Q: What surface of the target does this nanobody cover?

A: The target is a SnoaL-like domain-containing protein from Alphaproteobacteria. The nanobody covers a patch made mostly of loops, with some helix and strand, where acidic side chains lie among aromatic and small nonpolar ones. All structures and binding outcomes here come from computation rather than experiment.

Q: Here is the target: MSIRDDLQGLWNIYVAAYRTGDAAGCAALFAEDAELHSPYAPPARGRAAIEALHRVWTQDGGGADKQLTIVKASGSGDLAWSLAVYSEGEAAGEGTSLTVFERQAGGNWLIRMCSLNSSDPHTGG

And the starting nanobody: EVQLVESGGGLVQPGGSLRLSCAASGFTFSKFRMSWVRQAPGKGLEWIGTILPRGTTYYNPSLKSLVTISRDNSKNTLYLQMNSLRAEDTATYYCAAGGKGYYADAIRFLKYWGQGTTVTVSS

Predicted complex (target, then binder):
Amino acid sequence: MSIRDDLQGLWNIYVAAYRTGDAAGCAALFAEDAELHSPYAPPARGRAAIEALHRVWTQDGGGADKQLTIVKASGSGDLAWSLAVYSEGEAAGEGTSLTVFERQAGGNWLIRMCSLNSSDPHTGG
Amino acid sequence: EVQLVESGGGLVQPGGSLRLSCAASGFTFSKFRMSWVRQAPGKGLEWIGTILPRGTTYYNPSLKSLVTISRDNSKNTLYLQMNSLRAEDTATYYCAAGGKGYYADAIRFLKYWGQGTTVTVSS
């Protein structure tokens, strides 16, 4: 299996948790000292903050239509990255994510750094 | 065609109260997070608060005691109640829809925006 397929598998687990409002399940795919930087909130630093942010994002069924598909991915040794497109249905945001993963001692990948861009239009200042 | 139309703005005396409305059409209102944002003359956008589809509401901490946001999903209408108004509350007030951000930095990425209604607080 390619690194792209392995990382998409991780994202599929993430998306399943996201769609059901399982914020802890989303955060479990991040390293303990991981960071999530997004246009929707101040940076979330550490797994606990990432969980809290996902609780906000998935509240009231907010993540039920979540999709995330890798466009590009590559890796070398214990580091890998993916560029993916995400969407959350009519009512929520869409855009791209660039994510760095670290292979753990057991061989599994966890998200170490995740950065989101939004492709939604805006009309403010 | 999506439309968000704010109304209820105008001139109000200091210490007064005002209720703004936002009529929505062209999307499934009951599924959207809705926000109020304001812009004082010469200033940047300031997030007021966001109300979720089922009524949970988040406010800018600096405005929390002065404002109440509500929605009526059966009428596709968002409301902003403002009390104890002061001159610094003079601004254009915008209704906005969508997104997943509840923070000041995220308001630039809200999906749909109204044209705004102007509130002037002056004696």

With each chain numbered sequentially, not by an antibody scheme, how do they meet?

A: In the binder's CDR1, F32 rests against target E90 and A91, while R33 hydrogen-bonds to the backbone of target V56 and W57. CDR2 covers target Q59 and D60. In CDR3, K100 lies against target Y40 and W57 and forms a salt bridge with E88, and F109 meets target P39 and S118. Each trial is compared with the baseline, the best design so far.

Q: What does G101K, in CDR3, do?

A: It is predicted to weaken binding, so the baseline stays. The glycine grazes target Y40, and the lysine only brushes target V56. Binder Y102 takes over from Y103 against target A41, but binder R33 loses its hydrogen bond to V56, and binder K100 fits less closely against target E88.

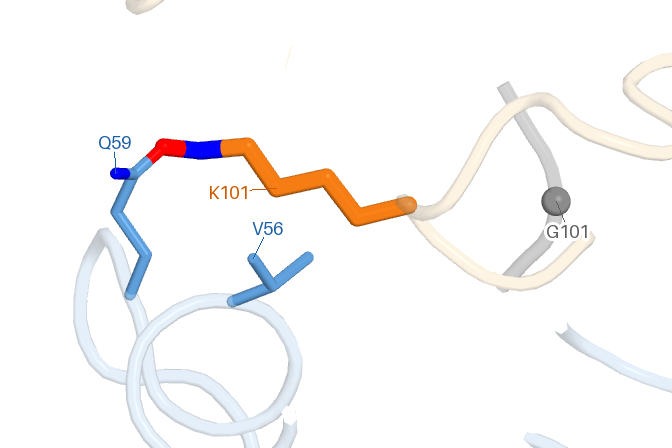
G101K near target V56 and Q59, with the old binder overlaid on the new pose, the old side chain gray, the new one orange and target residues blue. Only one of the repeated predictions is pictured each time, with dashes for its possible hydrogen bonds; the text goes by what most predictions agree on, which may be fewer bonds.

Q: And D105N, in the same loop?

A: This comes out ahead in the prediction and becomes the baseline. The aspartate hardly reaches target P39, whereas the asparagine settles against target Y40. Binder F109 also gains Y40, binder Y58 closes onto target Q59, and binder T56 hydrogen-bonds to target D60. A neutral amide probably suits this proline and aromatic surface better than a carboxylate. The contacts lost with G101K disappear here too, so those losses alone don't explain that earlier result.

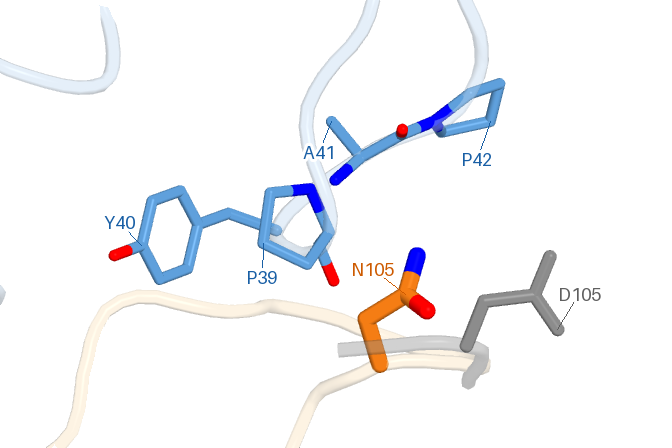
D105N beside target P39, Y40, A41 and P42.

Q: What about T28K in CDR1 with R108S and F109W in CDR3?

A: The combination is predicted to be deleterious and is dropped. Position 28 loses a faint contact with target E90, and position 108 gives up its backbone hydrogen bond with target T123. The tryptophan keeps target P39 and S118 but loses Y40 and H122, so the larger ring may fit less well. Binder R33 and K100 recover their lost contacts, while T56 loses its bond to target D60. No single substitution can be blamed.

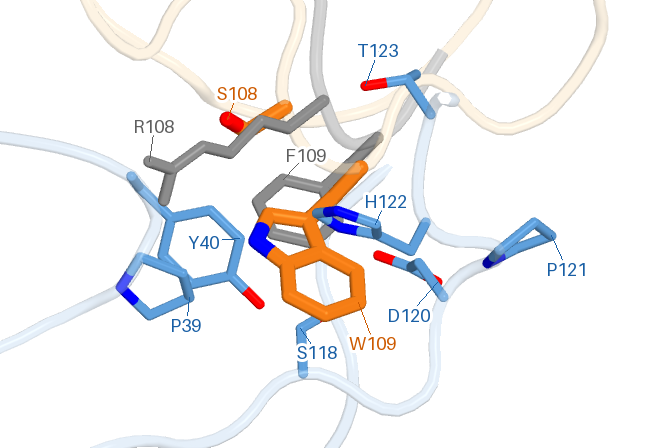
F109W and R108S with target P39, Y40, S118, H122 and T123.

Q: How do F32K, N105I and R108T fare together?

A: They come out far behind in the prediction. In the baseline, F32 lies against target E90 and A91, N105 meets target Y40, and R108 bonds backbone to backbone with target T123. The variant cannot be placed reliably on the target, so there are no new contacts to explain the drop.

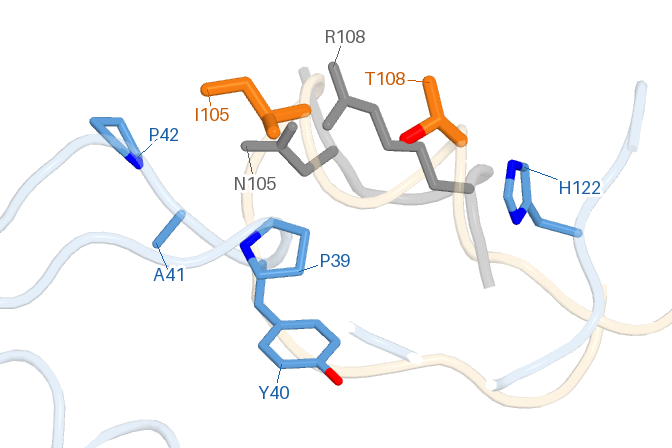
N105I and R108T with target P39, Y40, A41, P42 and H122.

Q: What if two CDR3 tyrosines change, with Y102V and Y103G?

A: The pair is predicted to strengthen binding and is carried forward. Valine keeps the tyrosine's contact with target V56, and position 103 has no stable contact before or after. Binder R33 regains its bond to the V56 backbone, binder T56 leans on target Q59, and binder Y58 shifts its packing from Q59 to V56. Shedding bulk may let the neighbouring loops settle, though the two substitutions cannot be judged separately.

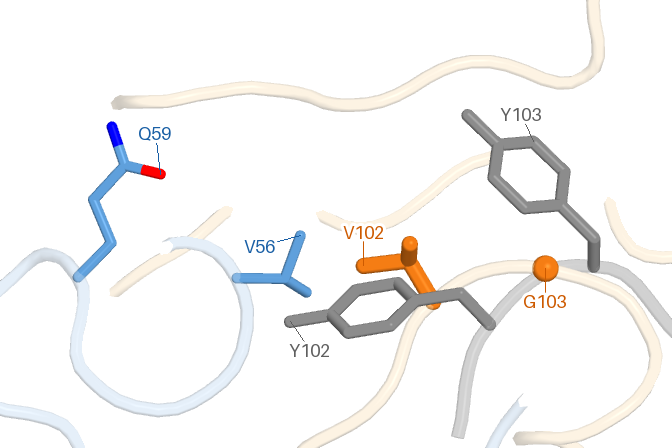
Y102V and Y103G near target V56 and Q59.

Q: What happens with F32L in CDR1, plus F109Y and Y112E in CDR3?

A: Binding is predicted to weaken sharply, and none is kept. Leucine holds target A91 but lets go of E90. Tyrosine at 109 has the same partners as phenylalanine, while position 112 loses its light touch on E90. Binder N105 also leaves target Y40, and binder K111 loses its bond to the E90 backbone. A new glutamate near this acidic loop could be repelled, but the trial doesn't isolate that.

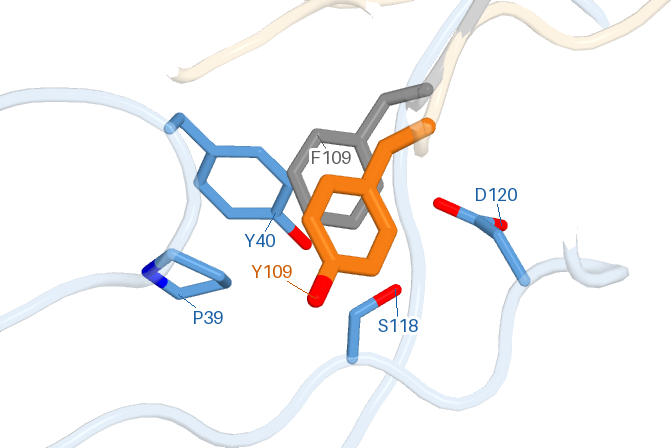
F109Y among target P39, Y40, S118 and D120.

Q: And P53G alone, in CDR2?

A: It is predicted to be neutral, so the baseline keeps proline. The proline ring sits against target D60, which glycine only skims, but binder T56 gains a backbone hydrogen bond to D60. The loss and gain may roughly cancel.

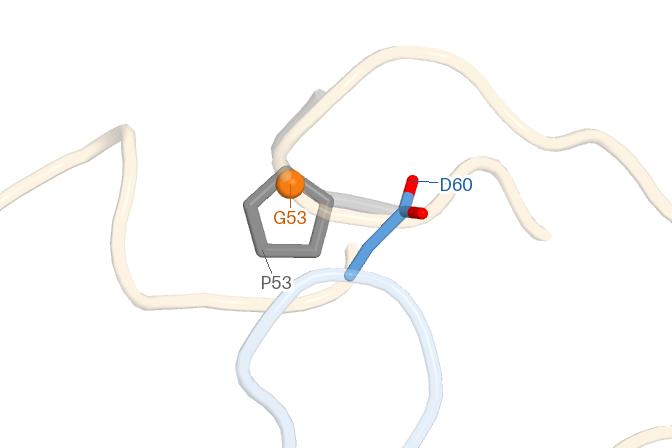
P53G next to target D60.

Q: What does K100P do in CDR3?

A: This substitution is predicted to be deleterious, and lysine stays. Its long chain lies against target Y40 and W57, and its charged tip pairs with target E88. Proline keeps Y40 and reaches target G93 but loses W57 and the salt bridge. Lysine's reach and charge seem to outweigh any repulsion from target K66 nearby.

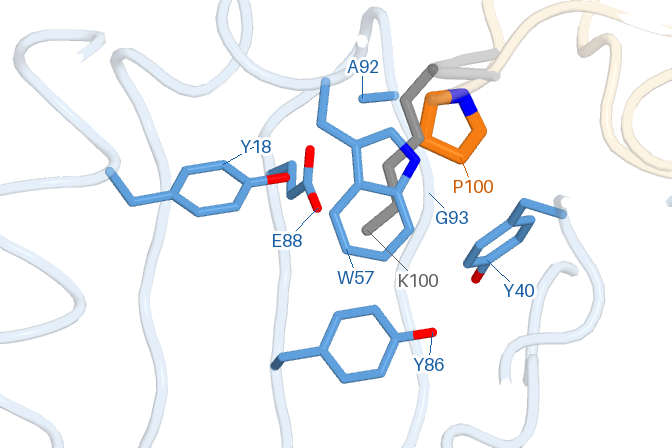
K100P with target Y18, Y40, W57, E88 and G93.

Q: How about L52I in CDR2, with R108Y and Y112R in CDR3?

A: The prediction puts this design far behind the baseline. Beforehand, L52 rests on target Q59 and D60, while R108 and Y112 lightly touch target P39 and E90, respectively. No dependable arrangement of the complex emerges afterwards, so the cause stays open.

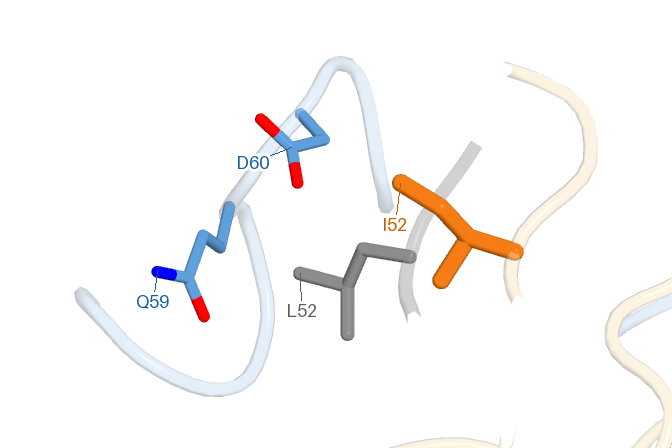
L52I beside target Q59 and D60.

Q: What comes of L52K and P53R, side by side in CDR2?

A: Together they are predicted to weaken binding greatly and are set aside. The lysine keeps leucine's contact with target D60, loses Q59 and bonds to the target V56 backbone. The arginine trades proline's D60 contact for a bond to the backbone of target G61. Meanwhile binder R33, Y58 and V102 all lose hold of V56. One possibility is that too much positive charge gathers near binder R33.

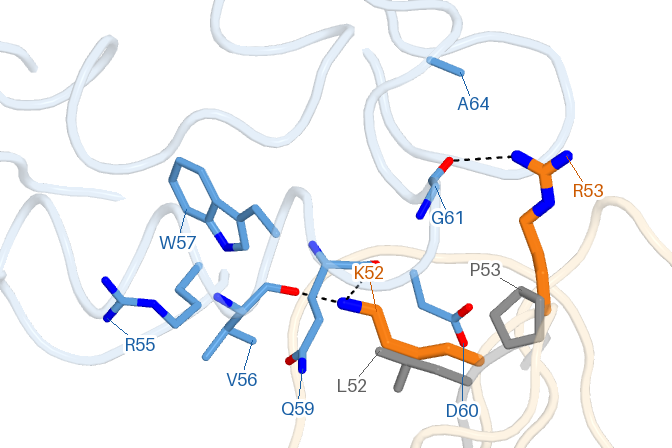
L52K and P53R with target V56, Q59, D60 and G61.

Q: And Y58N in CDR2 with R108W in CDR3?

A: That pair comes out behind in the prediction, leaving the baseline unchanged. Y58 lies against target V56 and hydrogen-bonds to Q59, whereas the shorter asparagine scarcely reaches Q59. Position 108 merely swaps a marginal contact with target P39 for one with H122. Binder R33 also loses its V56 bond, so a looser grip around V56 is a plausible cause.

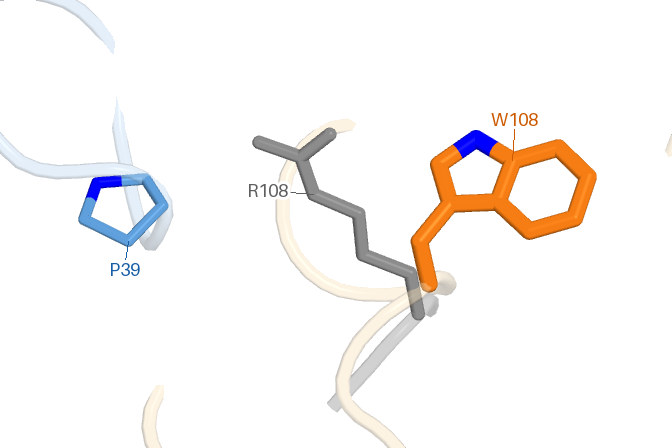
R108W near target P39.

Q: What if L52R accompanies K100P?

A: The combination is predicted to be strongly deleterious and is dropped. Proline again forfeits target W57 and the E88 salt bridge. Arginine keeps leucine's contacts and adds bonds to the backbone of target V56 and Q59, but binder R33 and V102 lose V56. The drop exceeds that for K100P alone, suggesting that arginine costs something here despite its new hydrogen bonds.

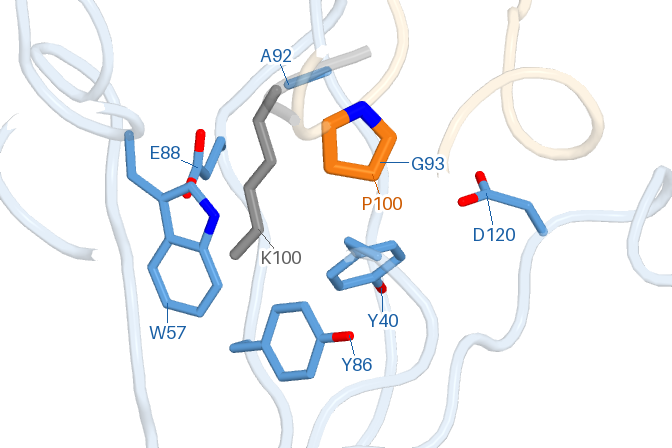
K100P with target Y40, W57, E88 and G93.

Q: How does R33D in CDR1 do with L52K and R54K in CDR2?

A: This set is predicted to be beneficial and becomes the baseline. D33 has no lasting target contact, and K52 takes over R33's bond to the target V56 backbone while keeping leucine's contacts with Q59 and D60. K54 holds D60 just as arginine does. Binder T56 gains a backbone bond to D60, and binder Y58 loses its bond to Q59.

Unlike in the earlier trial with L52K, binder Y58 and V102 stay on V56. Reversing the charge at 33 may help accommodate the lysine, though keeping P53 or adding K54 could also matter.

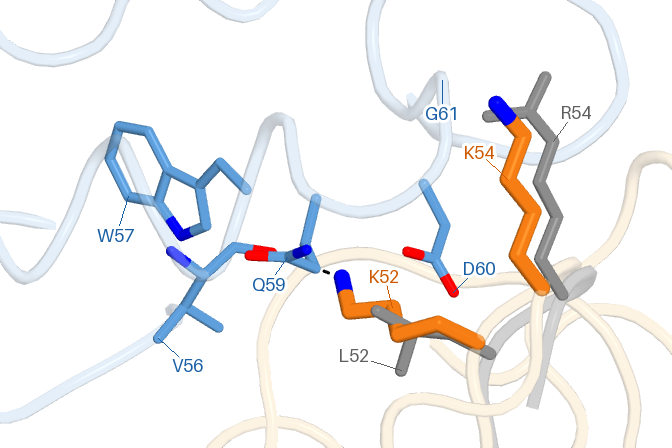
L52K and R54K with target V56, W57, Q59, D60 and G61.

Q: What about K52R in CDR2 with N105G in CDR3?

A: They are predicted to weaken binding by a wide margin, and neither is kept. Arginine retains the bond to target V56 and exchanges packing against Q59 for a bond to its backbone, but binder P53 comes away from target D60, and binder V102 from V56. Glycine gives up asparagine's contacts with target Y40 and A41 and just grazes P39. Either substitution could be responsible.

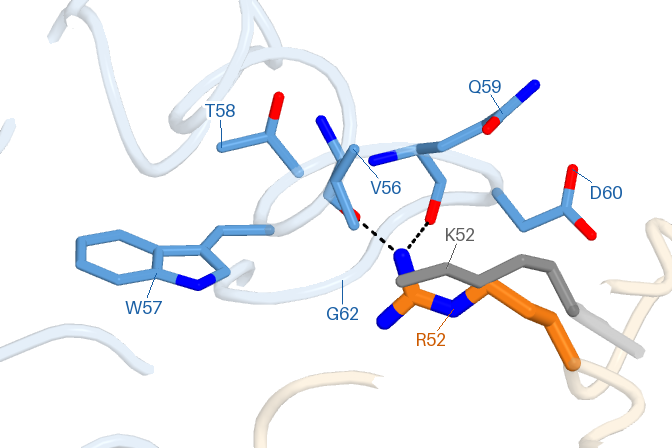
K52R near target V56, Q59 and D60.

Q: And K31Y in CDR1 with T56Q in CDR2?

A: This variant falls far behind in the prediction and is not kept. Position 31 only brushes target A91 with either residue. Glutamine keeps threonine's contact with target Q59 but loses both the side-chain and backbone hydrogen bonds to D60, while binder K111 gains a contact with A91. Losing D60 is the likelier explanation, though T56Q is not tried alone.

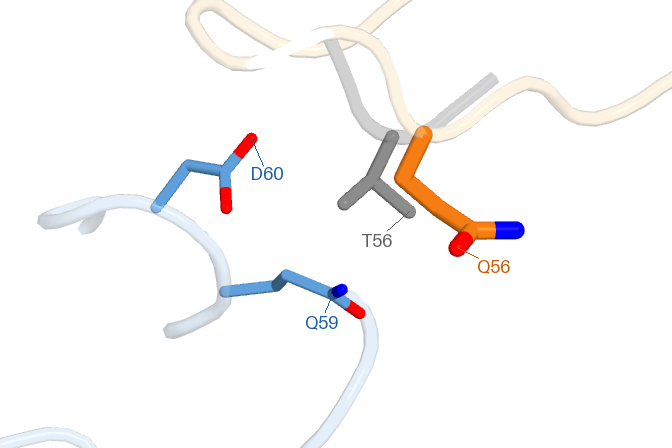
T56Q beside target Q59 and D60.

Q: Which design is best overall?

A: The one carrying R33D, L52K, R54K, Y102V, Y103G and D105N. It comes out far ahead of the start in the prediction, and its interface is modelled with confidence.

Its sequence is: EVQLVESGGGLVQPGGSLRLSCAASGFTFSKFDMSWVRQAPGKGLEWIGTIKPKGTTYYNPSLKSLVTISRDNSKNTLYLQMNSLRAEDTATYYCAAGGKGVGANAIRFLKYWGQGTTVTVSS

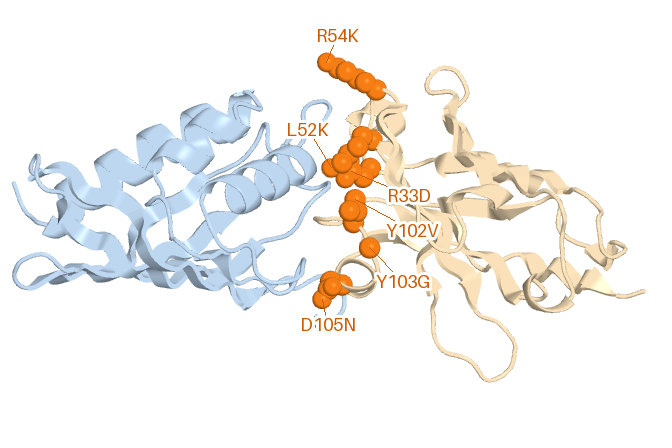
The whole final complex, with the target pale blue, the binder pale orange and side chains that differ from the start as orange spheres.

Q: So what does this target want from a binder?

A: Along target V56, Q59 and D60, the predictions favor hydrogen bonds backed by close packing: lysine at binder 52, in the company of D33 and K54, a short hydroxyl side chain at 56, and Y58 and a compact V102 against V56. On target P39, Y40 and A41, they favor a neutral amide at binder 105 alongside phenylalanine at 109. At binder 100 they favor a long, positive side chain that reaches target E88, with binder F32, K111 and Y112 holding the adjoining E90 loop.

They disfavor lysine at 101 and proline at 100. With less certainty, since these come in combinations, they also disfavor arginine at 52, a charged residue at 112, and changes that pull the binder away from target Y40, V56 or D60.